User: What chemical problem does a nanobody face on the type I-E CRISPR-associated protein Cse2/CasB from Salinibacter?
The target sequence is MSTESQTEADWDNLTDGLWQMYERLGNGDQAELRRGLPSEPFWRMLGYIGREDVHEDDLSKWQTLIQCIALSGYEGTPFGVALWRMGASEERPEQPGYSKQRLKRLLEADDDQLPTLLRHTAKQMRSADQSANWNAARKLLFYDGDSAEKARLRIAQQYYTYTTHSNQDDSTDE
The starting nanobody is EVQLVESGGGVVQPGGSLRLSCVASRINVRFFPIAWYRQTPGNQRDWLATIDFLGRTDYADSVKGRFTVSRDNAKNTVYLQMNSLRPEDTALYYCRDEFLGYWGQGTLVTVSS

The predicted pose of the binder on its target:
Amino acid sequence: MSTESQTEADWDNLTDGLWQMYERLGNGDQAELRRGLPSEPFWRMLGYIGREDVHEDDLSKWQTLIQCIALSGYEGTPFGVALWRMGASEERPEQPGYSKQRLKRLLEADDDQLPTLLRHTAKQMRSADQSANWNAARKLLFYDGDSAEKARLRIAQQYYTYTTHSNQDDSTDE
Amino acid sequence: EVQLVESGGGVVQPGGSLRLSCVASRINVRFFPIAWYRQTPGNQRDWLATIDFLGRTDYADSVKGRFTVSRDNAKNTVYLQMNSLRPEDTALYYCRDEFLGYWGQGTLVTVSS
Repeated sequence: MSTESQTEADWDNLTDGLWQMYERLGNGDQAELRRGLPSEPFWRMLGYIGREDVHEDDLSKWQTLIQCIALSGYEGTPFGVALWRMGASEERPEQPGYSKQRLKRLLEADDDQLPTLLRHTAKQMRSADQSANWNAARKLLFYDGDSAEKARLRIAQQYYTYTTHSNQDDSTDE
Repeated sequence: EVQLVESGGGVVQPGGSLRLSCVASRINVRFFPIAWYRQTPGNQRDWLATIDFLGRTDYADSVKGRFTVSRDNAKNTVYLQMNSLRPEDTALYYCRDEFLGYWGQGTLVTVSS
């Protein structure tokens, strides 16, 4: 009997899985992960992701992704929607919480800048008590070419479509 | 508190088959690596197989080709399908959450002619 049909969809659930593992850790381990430390719980999580899929050249990307999830938390809210609605000013509800200028910088970031911008975004989300679906950030960190561009466009679509459809209920798109 | 409950053990003749089940509560097997171990009297528990949260599997050489680990996420259950059983497979079988380290209570498998 083979495994339950593993597909590309399982990789799309990776960030949810990382969050599930994080939630079960003790407070000290959680604090280390929020600091981005390559401590024992970090290596334990990587060990169970898959030895063949964790390359040494990508360790900083894994550190960034796990730190972001630890800081902000995970939920099903699409990443671009979370950016728009995080901690938006109650005094100006038609304006996004994460500015359009910051979104542009994030989506235009090269490989050297992207980790820093994502960590700053996660800290902003934490301050605003906003979680998100971090799978989009995983794709930004790990994909190149057309796949990375699709991830950027998807985030932009989520962000700007929410602005365009102010009465849309984000909980319905499962 | 995580609970893992094994079942499906019993007595079987050499060459026979059994399917063991590991039902989890308070964790979702979809997101945690679950492994099977076995123990004979006087020995340490031997690792047999693991299914990771991406659904990939790994096996000890002693059981490769005869045992298959799988899962059903809807039932929150991990299975060990054991084929071509031999008397030396007689043992207490445990499942374990490899990330958090929780063990089940074990289920006994006896292979005898």

Expert: The site is mostly helical, with oily side chains lying among charged ones. The binder's loops must cover the former without stranding the latter away from water. All structures and binding effects here come from computation, not experiment. Numbering runs sequentially along each chain, without an antibody scheme, and every edit is to the binder.

User: Is F99→M + L100→I, in CDR3, harmful or helpful?

Expert: Harmful, the predictions suggest. Both positions stay hydrophobic but change shape. Neither this variant nor the starting design docks convincingly, so contacts cannot explain the loss.

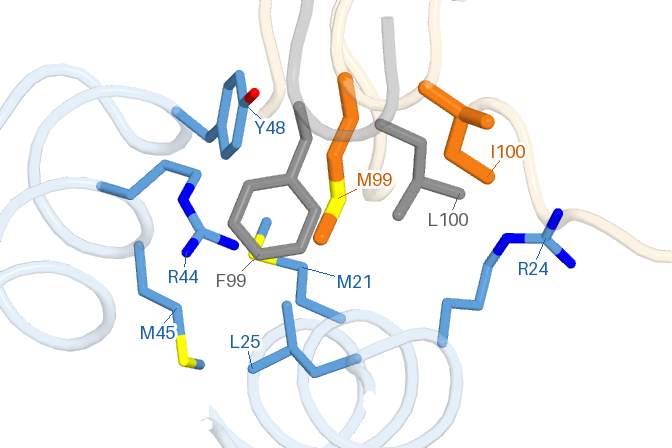
F99→M + L100→I near target M21, R24 and Y48, with old side chains gray, new ones orange and target residues blue. Only one of the repeated predictions is pictured each time, with dashes for its possible hydrogen bonds; some don't hold up in repeat predictions, and the text doesn't count them.

User: Does F99→E alone give better affinity than the starting design?

Expert: No, predicted affinity is poorer. An aromatic ring gives way to a carboxylate, which may be costly to bury, though there is no reliable pose to confirm that.

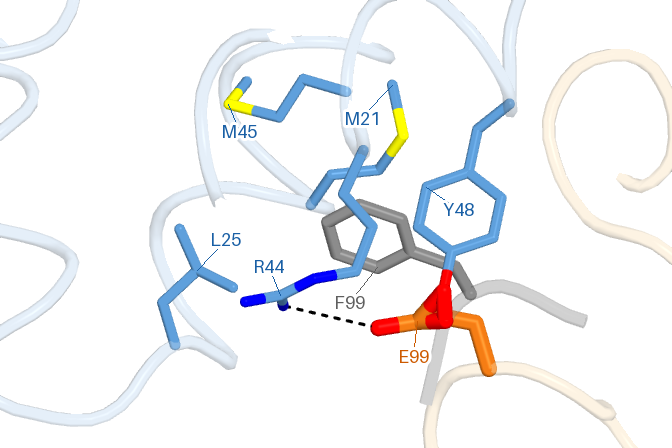
F99→E with target M21, L25, M45 and Y48.

User: Evaluate F31→E + R56→V, in CDR1 and CDR2.

Expert: It probably underperforms the starting design. The binder loses a ring and a positive charge while gaining an acid. Its placement remains uncertain, and either edit could be responsible.

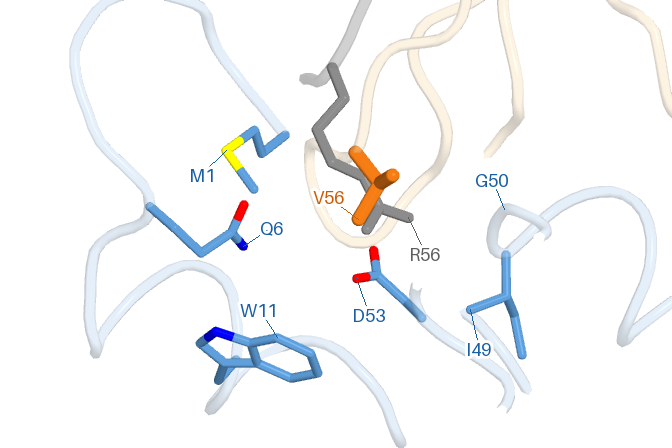
R56→V with target W11, I49 and D53.

User: Would I27→N + D58→M hurt or help?

Expert: It is predicted to hurt. CDR1 trades a hydrophobic residue for an amide, and CDR2 an acid for a hydrophobic residue. Without a settled pose, the cause is unclear.

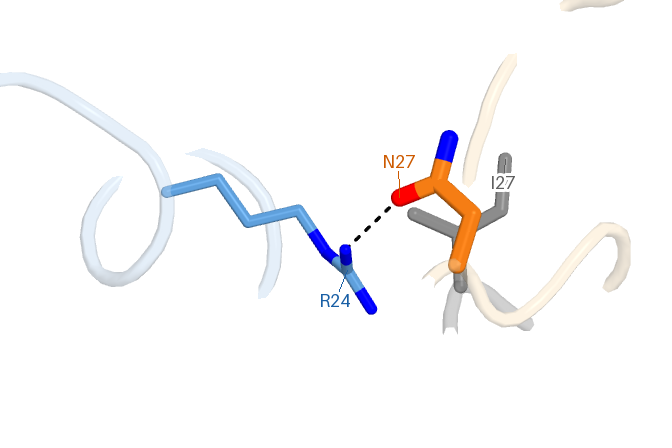
I27→N with target R24.

User: Does N28→D + E98→D improve affinity?

Expert: Yes, modelled affinity is better, and a credible pose emerges. In CDR3, D98 makes a backbone hydrogen bond to target Y48, while D28 in CDR1 has no lasting contact. The shorter acid at 98 might help the loop settle, but the edits are not tested separately. Both carry forward into the best design so far.

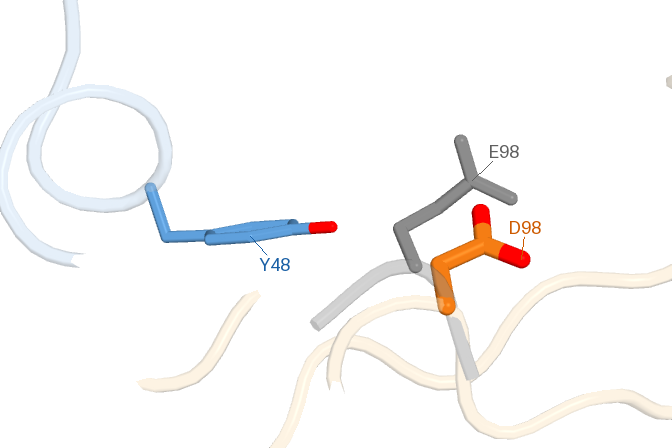
E98→D with target Y48.

User: How does P33→V + D98→Y compare with that design?

Expert: It probably underperforms. Binder P33, in CDR1, rests against target Y48, the same residue D98 bonds to, and the variant has no dependable pose. Losing proline's rigidity or adding tyrosine's bulk could disturb that region.

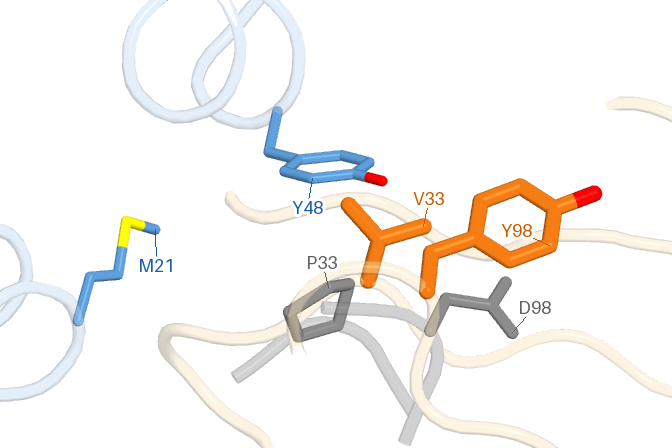
P33→V + D98→Y with target M21 and Y48.

User: Is R26→Y + F99→N harmful or helpful?

Expert: Very harmful in the predictions, and the pose becomes uncertain. Before the edits, R26 in CDR1 makes a backbone hydrogen bond to target R24, and F99 nestles among target M21, L25, R44, M45 and Y48. A small amide seems ill suited to that largely oily patch, consistent with the earlier glutamate result, though R26→Y may contribute.

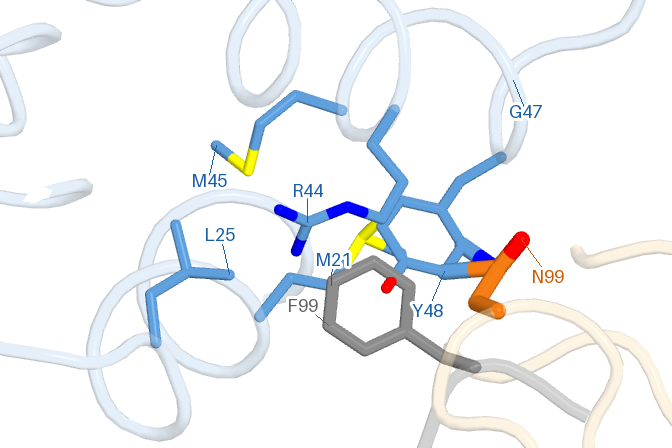
F99→N with target M21, L25, R44, M45 and Y48.

User: Does F32→K, in CDR1, give better affinity?

Expert: No, computed affinity is far poorer, with no clear docking. Binder F32 lies against target Q20, M21 and R24. Lysine presumably fails to replace that flat, nonpolar surface, and would bring a positive charge near the target's arginine.

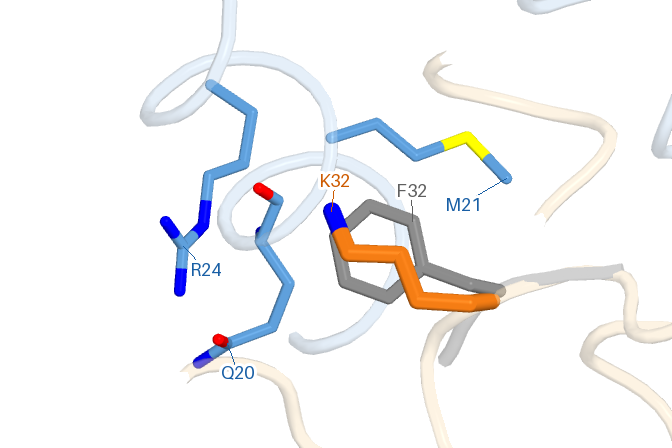
F32→K, overlaid on the earlier design's pose, with target Q20, M21 and R24.

User: Evaluate P33→I + R56→L against the best design so far.

Expert: It probably falls far short, and its placement is unresolved. Binder R56 touches target T7, hydrogen-bonds to the backbone of Y48 and I49, and forms a salt bridge with D53. Leucine's side chain cannot make those polar bonds, but proline's contact with target Y48 is altered too, so the cause is ambiguous.

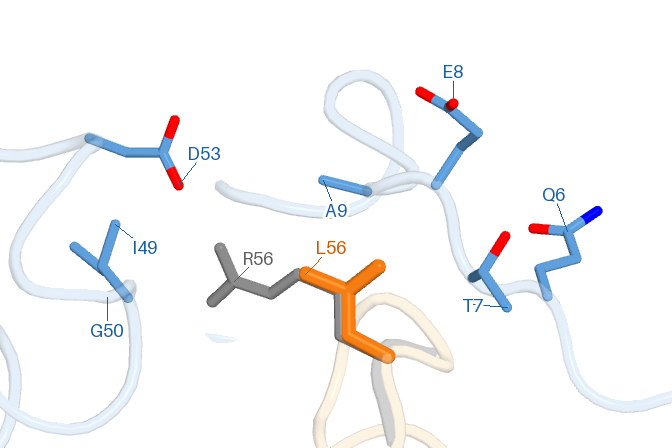
R56→L, overlaid on the earlier design's pose, with target T7, I49 and D53.

User: Would F31→S + R56→F hurt or help?

Expert: It is expected to hurt badly, again leaving no trustworthy pose. Binder F31 spreads across target N13, D16, G17 and Q20, a stretch serine is probably too small to cover. Phenylalanine at 56 also gives up arginine's polar bonds.

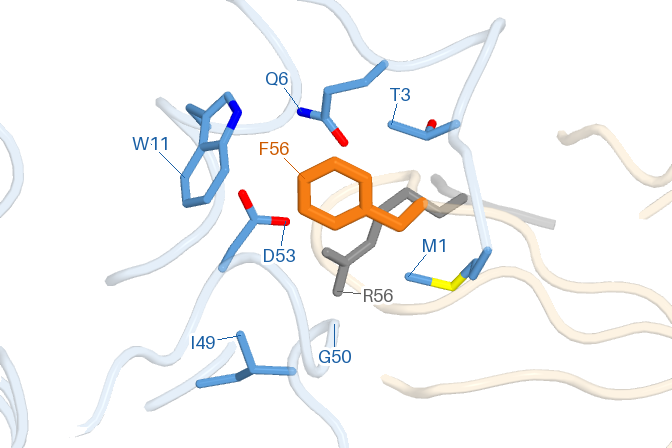
R56→F with target W11, I49 and D53.

User: Does F31→G by itself improve affinity?

Expert: No, predicted affinity is far poorer and the docking is uncertain. This isolates position 31. Target G17 has no side chain, which probably lets a ring lie close against the helix. Glycine removes that ring and may also loosen the binder's loop.

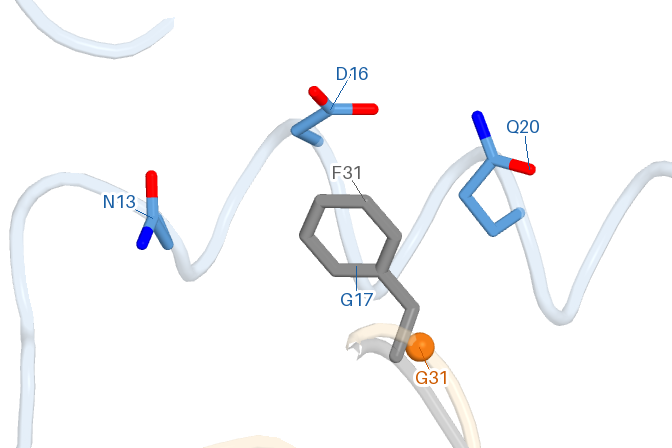
F31→G, overlaid on the earlier design's pose, with target N13, D16, G17 and Q20.

User: How does R56→K + Y59→Q, both in CDR2, compare?

Expert: It probably outperforms the best design so far. K56 gives up arginine's bonds to the target backbone but forms salt bridges with both target E52 and D53. Position 59 has no persistent contact before or after. The pose shifts, with binder F53 leaving target M21 and I49 for N13. Both edits carry forward, though neither can take sole credit.

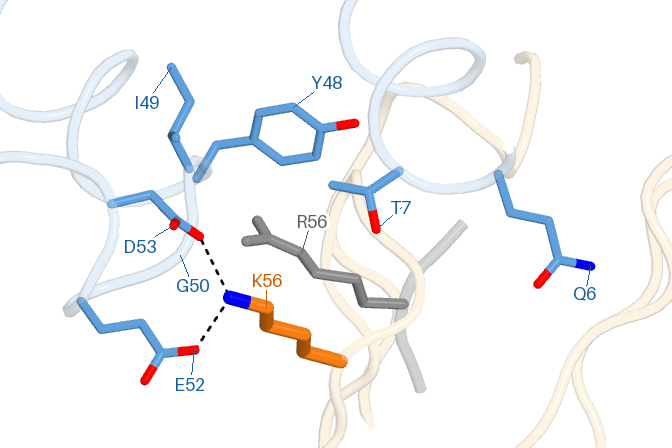
R56→K with target Y48, I49, E52 and D53.

User: Is K56→E harmful or helpful?

Expert: Neither, apparently: predicted binding is about the same. The salt bridges vanish and E56 makes no stable contact. Meanwhile, binder F53 leaves target N13 and gains a backbone-to-backbone hydrogen bond with Y48, which may compensate. The positive charge at 56 therefore seems dispensable in this design, although K56 is retained.

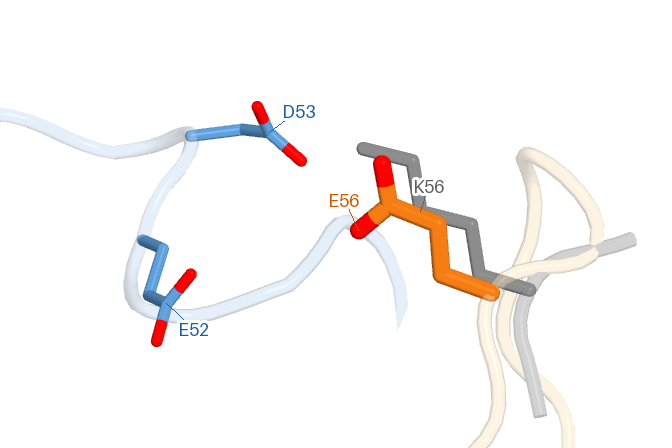
K56→E with target E52 and D53.

User: Does D28→A + D52→N give better affinity?

Expert: No, modelled affinity is poorer. Binder D28 only grazes target Q20, and A28 has no lasting contact. In CDR2, D52 brushes target Y48 and G50, whereas N52 hydrogen-bonds to the Y48 backbone. Binder R30 gains a hydrogen bond to target N13, and binder P33 and F53 reach M21, though F53 loses N13. These mostly added contacts do not explain the decline.

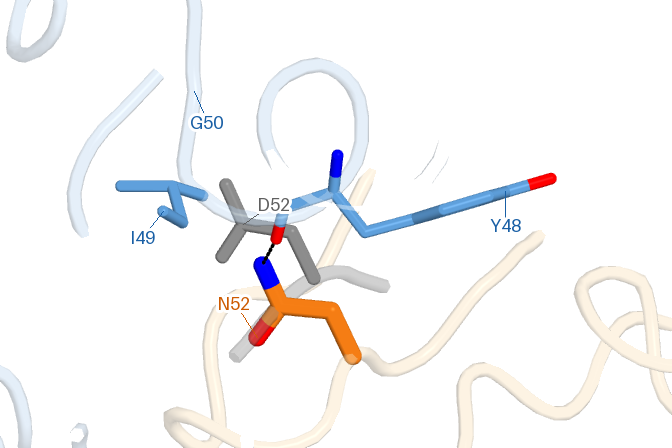
D52→N with target Y48, I49 and G50.

User: Evaluate D52→R against the best design so far.

Expert: It probably outperforms it by a wide margin. Where aspartate scarcely made contact, binder R52 lies against target Y48, hydrogen-bonds to the I49 backbone and forms a salt bridge with target E52. Arginine's reach and positive charge plausibly suit an aromatic ring beside an acidic loop. Binder F53 gains contact with target I49 and a backbone bond with Y48 while leaving N13, and binder F31 loses target D16. The edit carries forward.

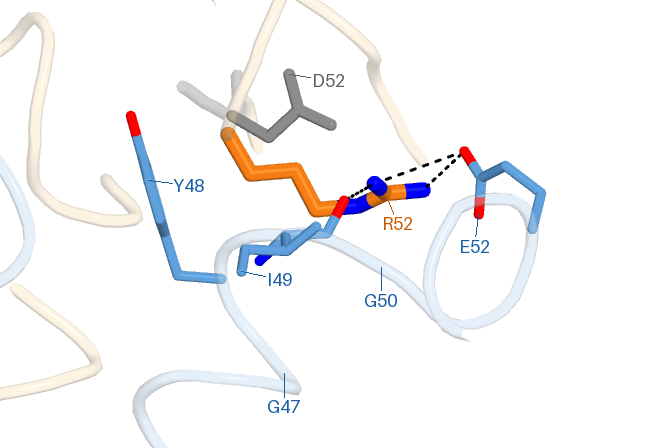
D52→R with target Y48, I49 and E52.

User: Would P33→H hurt or help?

Expert: It is predicted to hurt greatly. Like proline, H33 touches target Y48, and it adds hydrogen bonds there, but the pose shifts. Despite other new CDR1 contacts, binder R26 and R30 lose their backbone bonds to target R24 and Y48, respectively, and binder R52 no longer leans on Y48. Compact, rigid proline may preserve the arrangement its neighbours need.

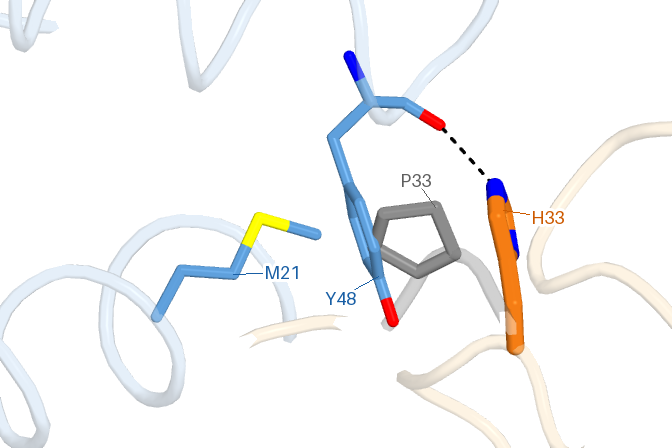
P33→H with target M21 and Y48.

User: Does P33→V + R52→N improve affinity?

Expert: No, expected affinity is far poorer, and no convincing pose remains. Both edited residues previously sat against target Y48. Asparagine lacks arginine's reach and cannot form its salt bridge with target E52, but losing proline may matter as well.

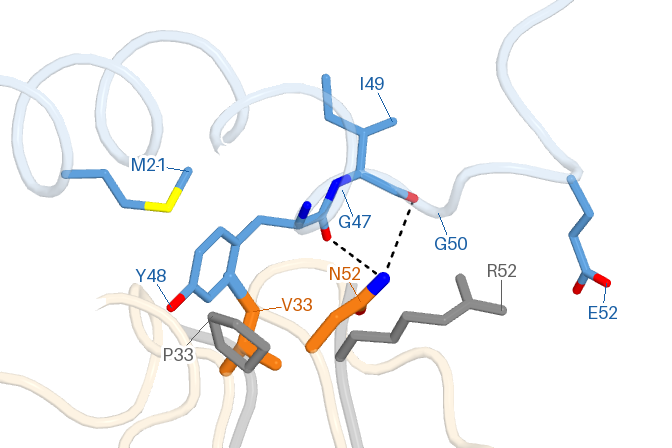
P33→V + R52→N with target M21, Y48, I49 and E52.

User: Which design is best overall, and what does this target want from a binder?

Expert: The best carries N28→D + D52→R + R56→K + Y59→Q + E98→D. It is predicted to bind far better than the starting design, with a confidently modelled interface.
Its sequence is EVQLVESGGGVVQPGGSLRLSCVASRIDVRFFPIAWYRQTPGNQRDWLATIRFLGKTDQADSVKGRFTVSRDNAKNTVYLQMNSLRPEDTALYYCRDDFLGYWGQGTLVTVSS

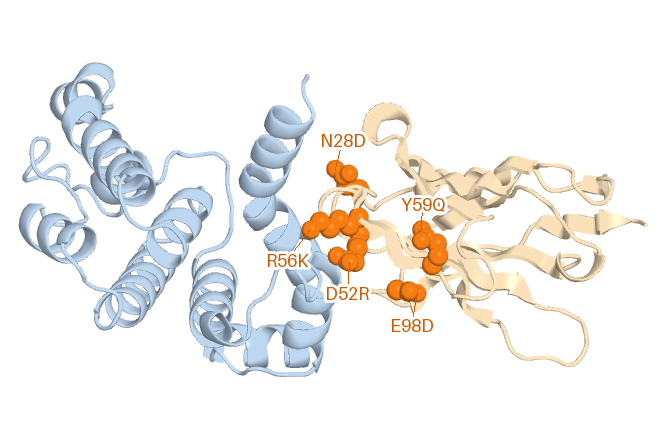
The final complex, with the target pale blue, the binder pale orange and side chains changed from the start as orange spheres.

The predictions favor aromatic rings against the target's helices: binder F31 over target N13, G17 and Q20, F32 against Q20 and M21, and F99 among M21, L25, R44 and M45. Binder F53 and L54 also cover target D10 and W11, though neither is ever edited.

Around target Y48, they favor compact proline at binder position 33 and long, positively charged arginine at 52, which also reaches target I49 and E52. Binder R26 and R30 add backbone hydrogen bonds. Lysine at 56 pairs with the target's acidic loop, but its charge seems less important, since glutamate does about as well before R52 is introduced.

The predictions argue against stripping the ring from binder position 31, putting lysine at 32 or glutamate at 99, and replacing P33. They also caution against chasing extra hydrogen bonds that displace contacts already in place.